# Shaping a nanobody against a bacterial methyltransferase

The target is a bacterial methylated-DNA--protein-cysteine methyltransferase.

Target sequence: MIAKEELNFAVYSCQLGYLKIYYDEHLVVALTLEEHCSNQGRKTPLTDQVYQQIEEYLAGKRKTFTFAYELRGTDFAKQVWQELQKIPYGQVRSYKQIAQSLGKPNACRAVGNANTQNPLPLVFPCHRVINANGKIGGYAFGVEKKAYLLELEKLHTK

Starting nanobody, numbered sequentially along the chain: QVQLVESGGGLVQAGDSLRLSCAASGRISRFANSGWFRQALGKEREFVAVIYYFGGRTYYTDSVKGRFTISRDNAKNTVYLQMNSLKPEDTAVYYCARAFTAGGLSGWLKGNADYWGQGTQVTVSS

Backbone model:
Amino acid sequence: MIAKEELNFAVYSCQLGYLKIYYDEHLVVALTLEEHCSNQGRKTPLTDQVYQQIEEYLAGKRKTFTFAYELRGTDFAKQVWQELQKIPYGQVRSYKQIAQSLGKPNACRAVGNANTQNPLPLVFPCHRVINANGKIGGYAFGVEKKAYLLELEKLHTK
Amino acid sequence: QVQLVESGGGLVQAGDSLRLSCAASGRISRFANSGWFRQALGKEREFVAVIYYFGGRTYYTDSVKGRFTISRDNAKNTVYLQMNSLKPEDTAVYYCARAFTAGGLSGWLKGNADYWGQGTQVTVSS
């Protein structure tokens, strides 16, 4: 796996912060949110597309993403992230439910670890996974942004 | 029921300053972003400024940049617009707005807000 500091990137301002889009040629590799930005990187038609789709999602007008990406990670982590995509917009699952879906009911901690390593948040909706007791749990962008995303999706569920 | 109440408008001379306030009551998501719009007589309502909940980042329409400052006081659930170096062209009814679902800047530019105040008149004479 190539370290992020060796990838091309572009930065856009959005309501959650500075969206940093890492890409390799024509594929998105990672998405992060930064509080500060000193380097804007290089915007491309691909990163413009990603930014537009994320803005539409934050406006409640988009529920799925269609830009090209390359998912990088271990086989187990990829299985977790693919299970996340089965969680419908506006719904949640517990870490235990995800582990059970994988046929590994004792792997809740490993599921949580895979969620923290998710390179493409929103595309693989780790924000939709919460604790079995209903408590929100952690998130790569912080608990406040997780709560925001859950509230956003709840308001736009048909 | 959400209510937004603007105050601080009035009649002033060119070059003067005014500070508008917008107090919110009722249940508004704490993640809502806050903004100001204005509508001059015979024109469409236009975006003036927004302040985002996350990071407190601000954006302004070009005609007010450097003269107007949006800010907020979360404890009072109040947003402000400090208007310096006022010009006759700033004459308008000023509306505060809150938006959870307007999303990013493009939604604000289109006037997509969830809640609107009734407006406060600002008149700048030469």

All structures and binding outcomes described here are computed predictions, not measurements.

## CDR1 and CDR2 at the target surface

The first candidate carries N33D in CDR1, and is predicted to bind more tightly than the starting nanobody. The asparagine hydrogen bonds to Q15, in a target loop, and the aspartate does too. The side chains are similar in size, but a charged carboxylate may accept that bond more strongly. New hydrogen bonds also appear elsewhere, from the backbone of binder F100 to target Q15 and Y148, and from binder S106 to target E55. This candidate becomes the working design, the base for further substitutions.

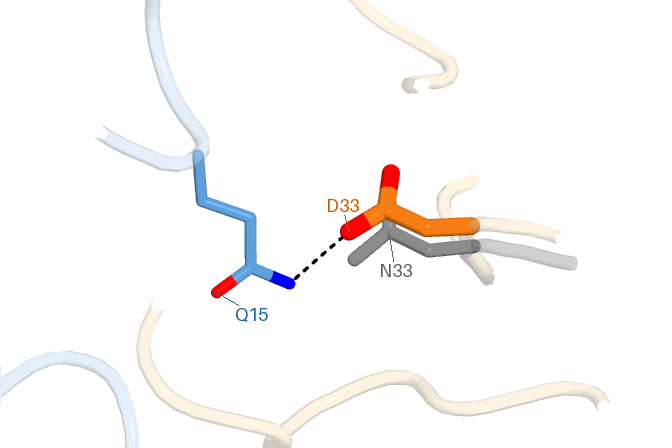
N33D beside target Q15, with the old side chain in gray, the new one in orange and the target residue in blue. Each close-up shows one of several predicted models, with close polar atoms joined by dashes; the text goes by what most predictions agree on, which may be fewer bonds.

When you put R57F into CDR2, predicted affinity falls below that of the working design. The arginine lies against target G17 and Y18 while hydrogen bonding to target S13 and the backbone of C14 and Q15. Phenylalanine preserves the packing, but its ring cannot supply those bonds, which probably explains the decline. The backbone bond from binder F100 to target Y148 also disappears. R57 stays.

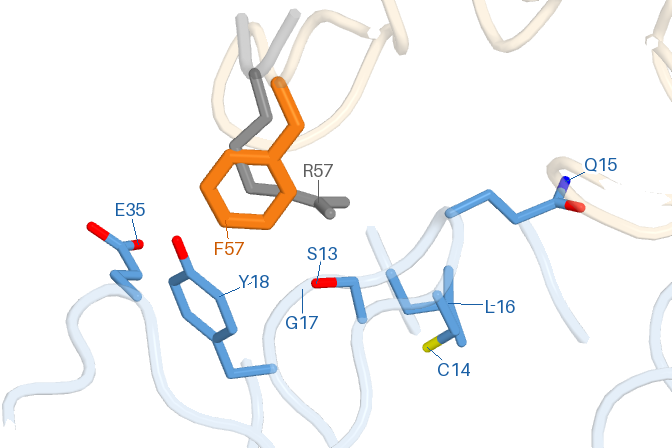
R57F with target residues S13 through Y18, and E35.

F54E, also in CDR2, is expected to make the nanobody a far weaker binder. The phenylalanine nestles among target L16, E144, K145 and Y148, where a loop meets a helix. With glutamate there, the complex cannot be modelled reliably, so its contacts are unknown. A likely cause is the exchange of a hydrophobic ring for a negative charge close to target E144. The working design keeps F54.

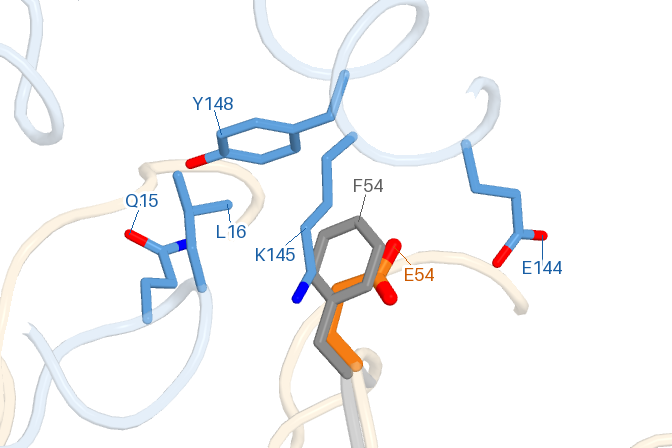
F54E laid onto the earlier design's pose, with target Q15, L16, E144, K145 and Y148.

## Along the target helix around Y148

For F31G in CDR1, the affinity forecast is a decline from the working design. The ring of F31 covers E144, A147, Y148 and E151 along the target helix, whereas glycine only grazes target Q15 and Y148. Binder R57 also loses its bond to the backbone of target Q15. Lost packing is the simplest explanation, perhaps compounded by a more flexible loop, and the substitution is dropped.

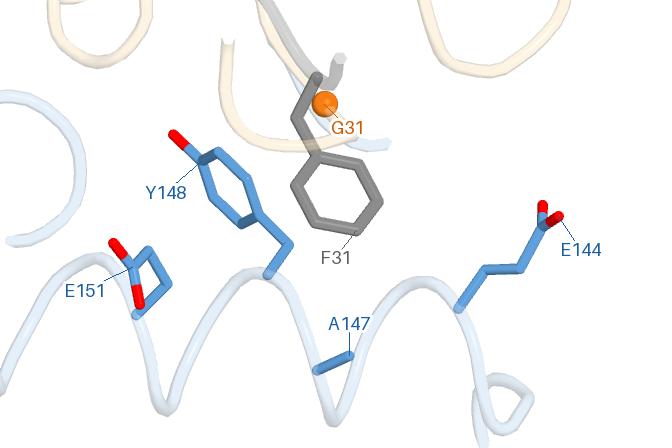
F31G with target E144, A147, Y148 and E151.

The F100G candidate, altered in CDR3, is predicted to bind less tightly than the working design. Glycine retains the backbone hydrogen bonds to target Q15 and Y148, but gives up the ring's packing against target Y148, E151, L152 and L155. Since the backbone still does its part, the side chain appears to contribute in its own right. F100 is retained.

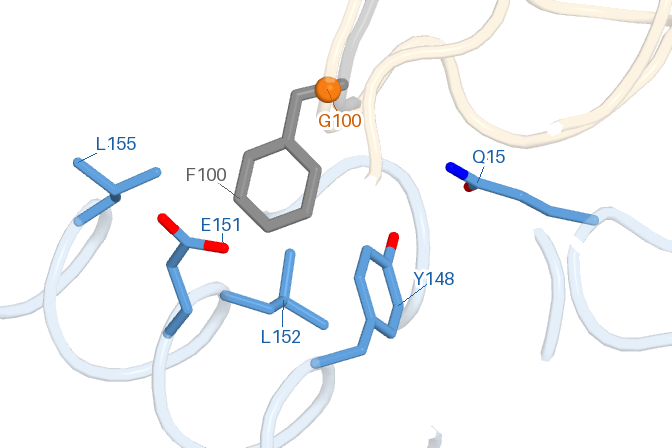
F100G with target Q15, Y148, E151, L152 and L155.

## The tyrosines of CDR2

With Y52W in the binder, predicted affinity holds about level. Tryptophan rests against target Q15 as tyrosine does, suggesting that there is room for a larger aromatic ring but little to gain from one. The hydrogen bond between binder Y59 and target S13 is lost at no evident cost. The working design keeps Y52.

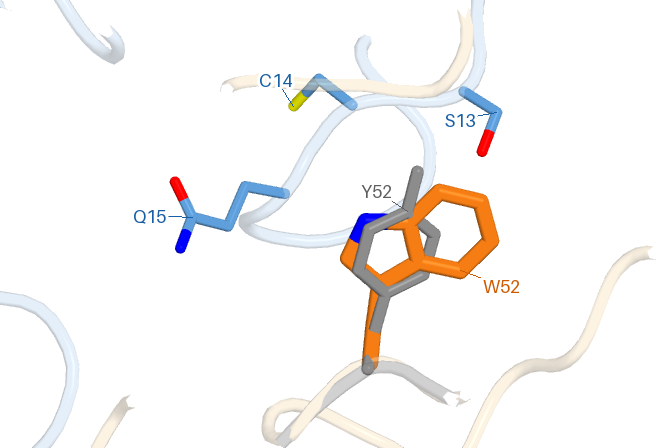
Y52W with target S13, C14 and Q15.

Y59F is expected to leave binding about as strong as in the working design. Removing the hydroxyl removes the hydrogen bond to target S13, and the remaining ring only brushes that residue. As with the previous candidate, this bond seems dispensable, possibly because binder R57 also engages target S13. The substitution is not carried forward.

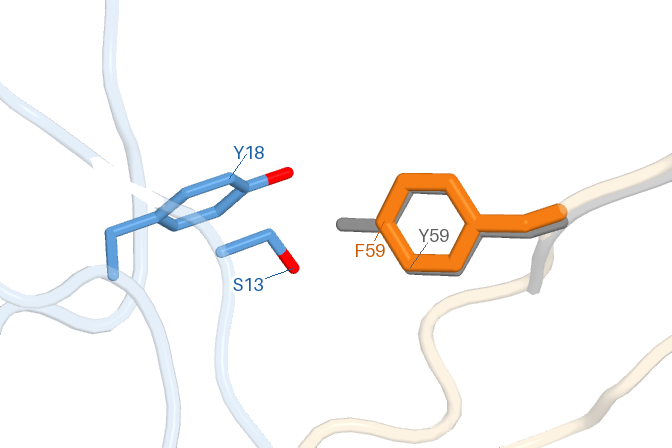
Y59F with target S13 and Y18.

The affinity prediction for Y53L is a steep drop from the working design. The tyrosine both hydrogen bonds to target E144 and lies against it. Leucine, shorter and without a polar group, finds no lasting contact with the target, and binder F31 loses its packing on target E144 as well. This candidate removes ring and hydroxyl together, so it cannot tell us which matters more. Y53 stays.

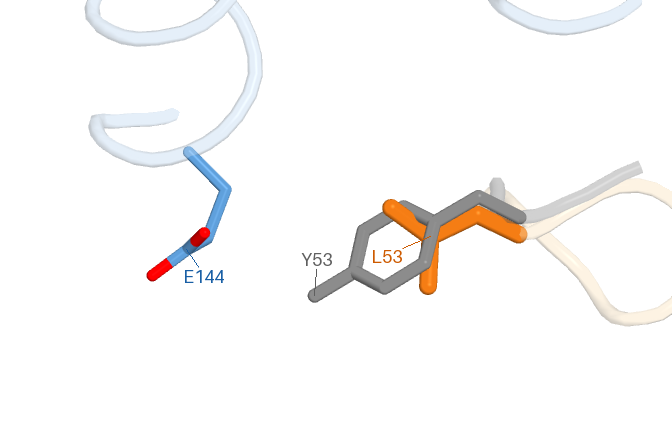
Y53L with target E144.

## CDR1 and CDR3 against the helices

The F31N candidate is predicted to bind far less tightly than the working design. It replaces the CDR1 ring that spans target E144, A147, Y148 and E151 with a small polar amide, and no dependable bound arrangement emerges. Taken with F31G, this suggests that the helix surface favors a large hydrophobic partner. Asparagine may fare so badly because burying an amide costs its bonds to water, though there are no reliable contacts to check that against. F31 remains.

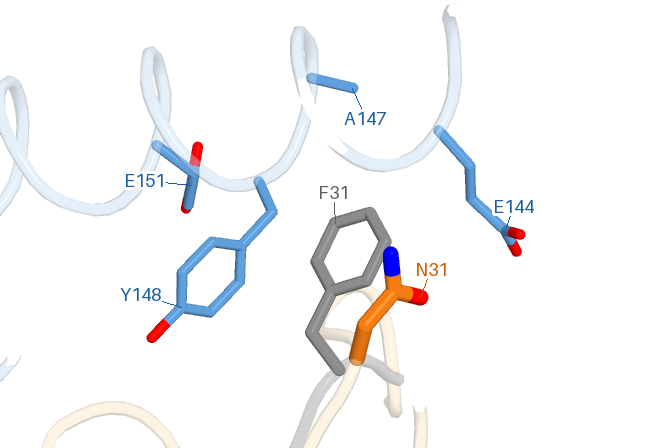
F31N with target E144, A147, Y148 and E151.

When you put T101S into CDR3, predicted affinity rises. The threonine sits against target A59 and H156. Serine keeps the contact with A59 and forms a hydrogen bond to H156. Both side chains carry a hydroxyl, so shedding threonine's methyl group may simply free it to turn toward the histidine. T101S joins N33D in the working design.

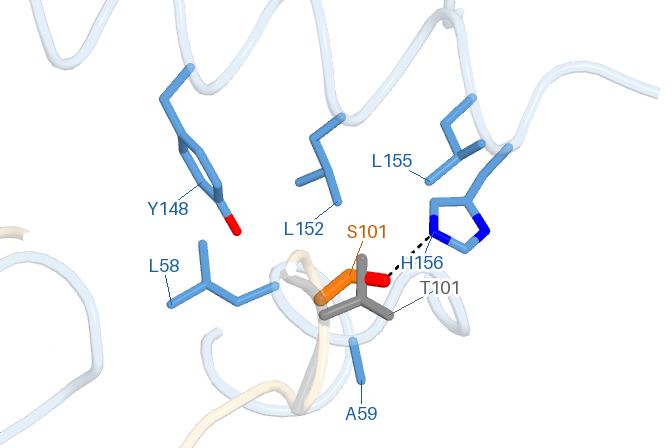
T101S with target L58, A59, Y148, L152, L155 and H156.

## Around target Q15 and out to the rim

Y52E in CDR2 is expected to weaken binding relative to this updated working design. Where tyrosine leans on target Q15, glutamate makes only glancing contact with target C14 and Q15. Binder D33 loses its hydrogen bond to Q15, and binder R57 loses its bond to the Q15 backbone. Replacing the ring with a charge may unsettle the whole group of contacts around this glutamine, and the substitution is set aside.

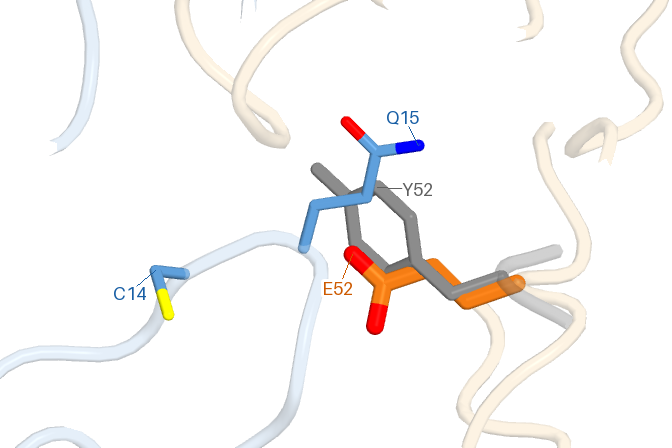
Y52E with target C14 and Q15.

For N112E in CDR3, the affinity forecast is essentially no change. The asparagine hardly reaches target K61, while glutamate forms a salt bridge with it. Charge pairs at the edge of an interface often gain little, because both partners already interact well with water, and that may be the case here. The working design keeps N112.

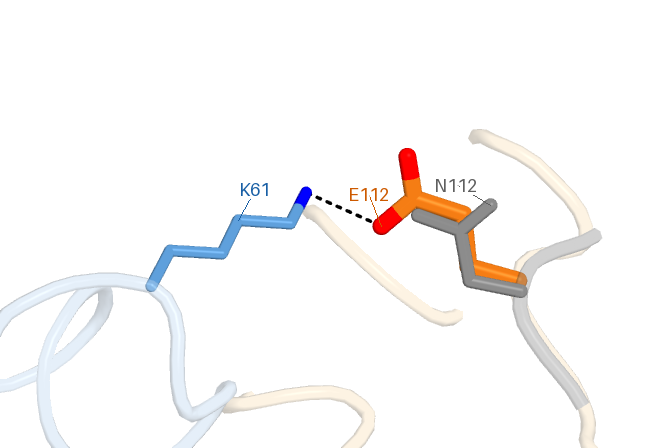
N112E with target K61.

The A32S candidate is predicted to bind more tightly than the working design. Neither alanine nor serine at this CDR1 position touches the target consistently, so direct contacts do not explain the gain. The residue lies between binder F31 and D33, and its new hydroxyl might help the loop present them, but that is conjecture. A32S is carried forward with N33D and T101S.

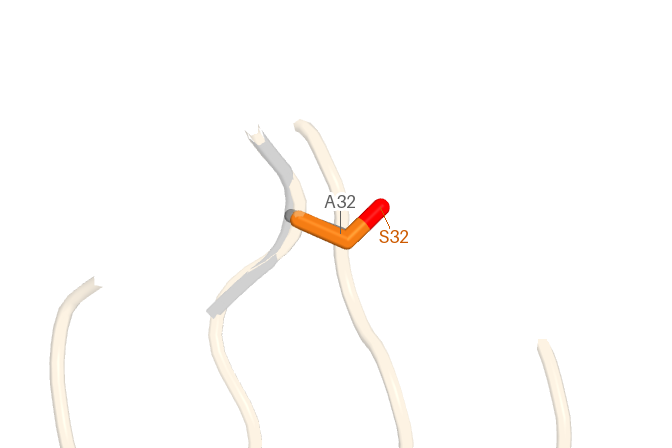
A32S, with no target residue close enough to be drawn.

With Y52R in the binder, predicted affinity falls sharply. Arginine rests against target Q15 just as tyrosine does, but the hydrogen bond from binder D33 to Q15 disappears. Both charged replacements at position 52 lose this bond, while tryptophan preserves it. A neutral aromatic ring may therefore help D33 engage the target, although the contacts do not show why arginine costs so much. Y52 stays.

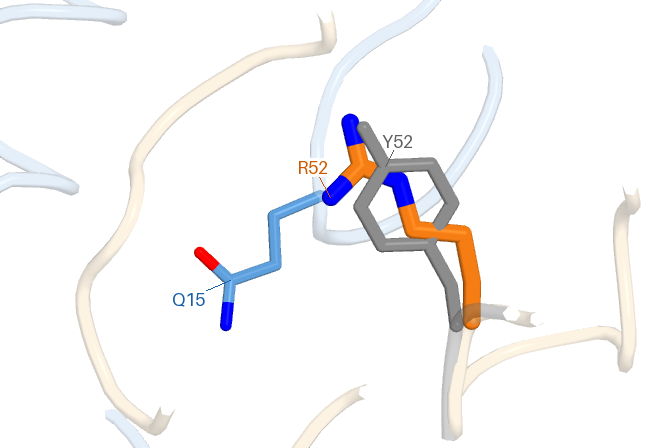
Y52R with target Q15.

F100W in CDR3 is expected to make the nanobody a far weaker binder than the working design. Tryptophan keeps phenylalanine's backbone bonds to target Q15 and Y148, and its packing against target Y148, E151, L152 and L155. The differences lie elsewhere. Binder F31 gains packing on target E151 and binder Y59 on target S13, but hydrogen bonds are lost from binder S29 to target E151 and from binder S101 to target H156. The bulkier ring may nudge the interface out of alignment, and the substitution is not kept.

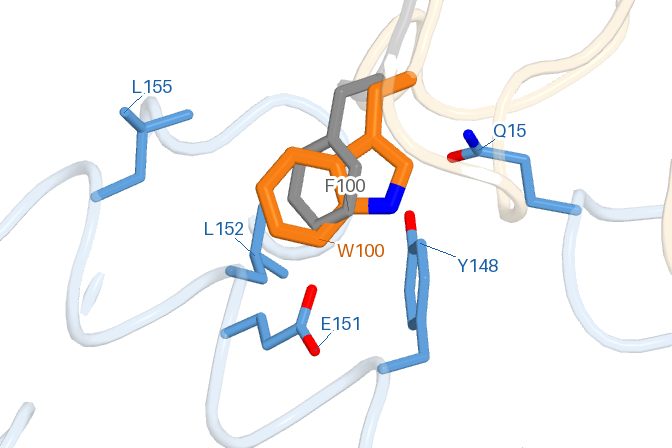
F100W with target Q15, Y148, E151, L152 and L155.

## The interface as a whole

The best design overall carries A32S/N33D/T101S. It is predicted to bind far better than the starting nanobody, and its interface is modelled with confidence.

Final sequence: QVQLVESGGGLVQAGDSLRLSCAASGRISRFSDSGWFRQALGKEREFVAVIYYFGGRTYYTDSVKGRFTISRDNAKNTVYLQMNSLKPEDTAVYYCARAFSAGGLSGWLKGNADYWGQGTQVTVSS

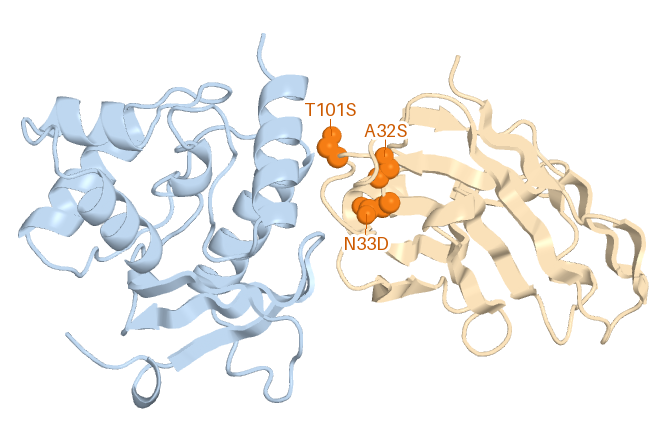
The final complex, with the target in pale blue, the binder in pale orange and the A32S/N33D/T101S side chains as orange spheres.

The predictions favor a binder that lays aromatic rings along the target helix from E144 to L155. Phenylalanine suits binder positions 31, 54 and 100, all of which meet target Y148, and tyrosine at 53 offers target E144 both packing and a hydrogen bond. Size appears to matter at position 100, where glycine and tryptophan both lower predicted affinity.

Around target S13 to Y18, the predictions favor hydrogen bonding: aspartate at binder position 33 for Q15, and arginine at 57 for S13 and the neighboring backbone. Binder position 52 does best with a neutral aromatic, either tyrosine or tryptophan. Elsewhere, serine is preferred at binder position 101, where it bonds to target H156, and at 32, for reasons that remain unclear.

The changes to avoid, on these predictions, are removing the rings that face the helix, enlarging binder F100, placing a charge at 52 or an acid at 54, and trading R57 for a plain hydrophobic ring. The hydroxyl of binder Y59 and an added salt bridge to target K61 make little difference to computed binding.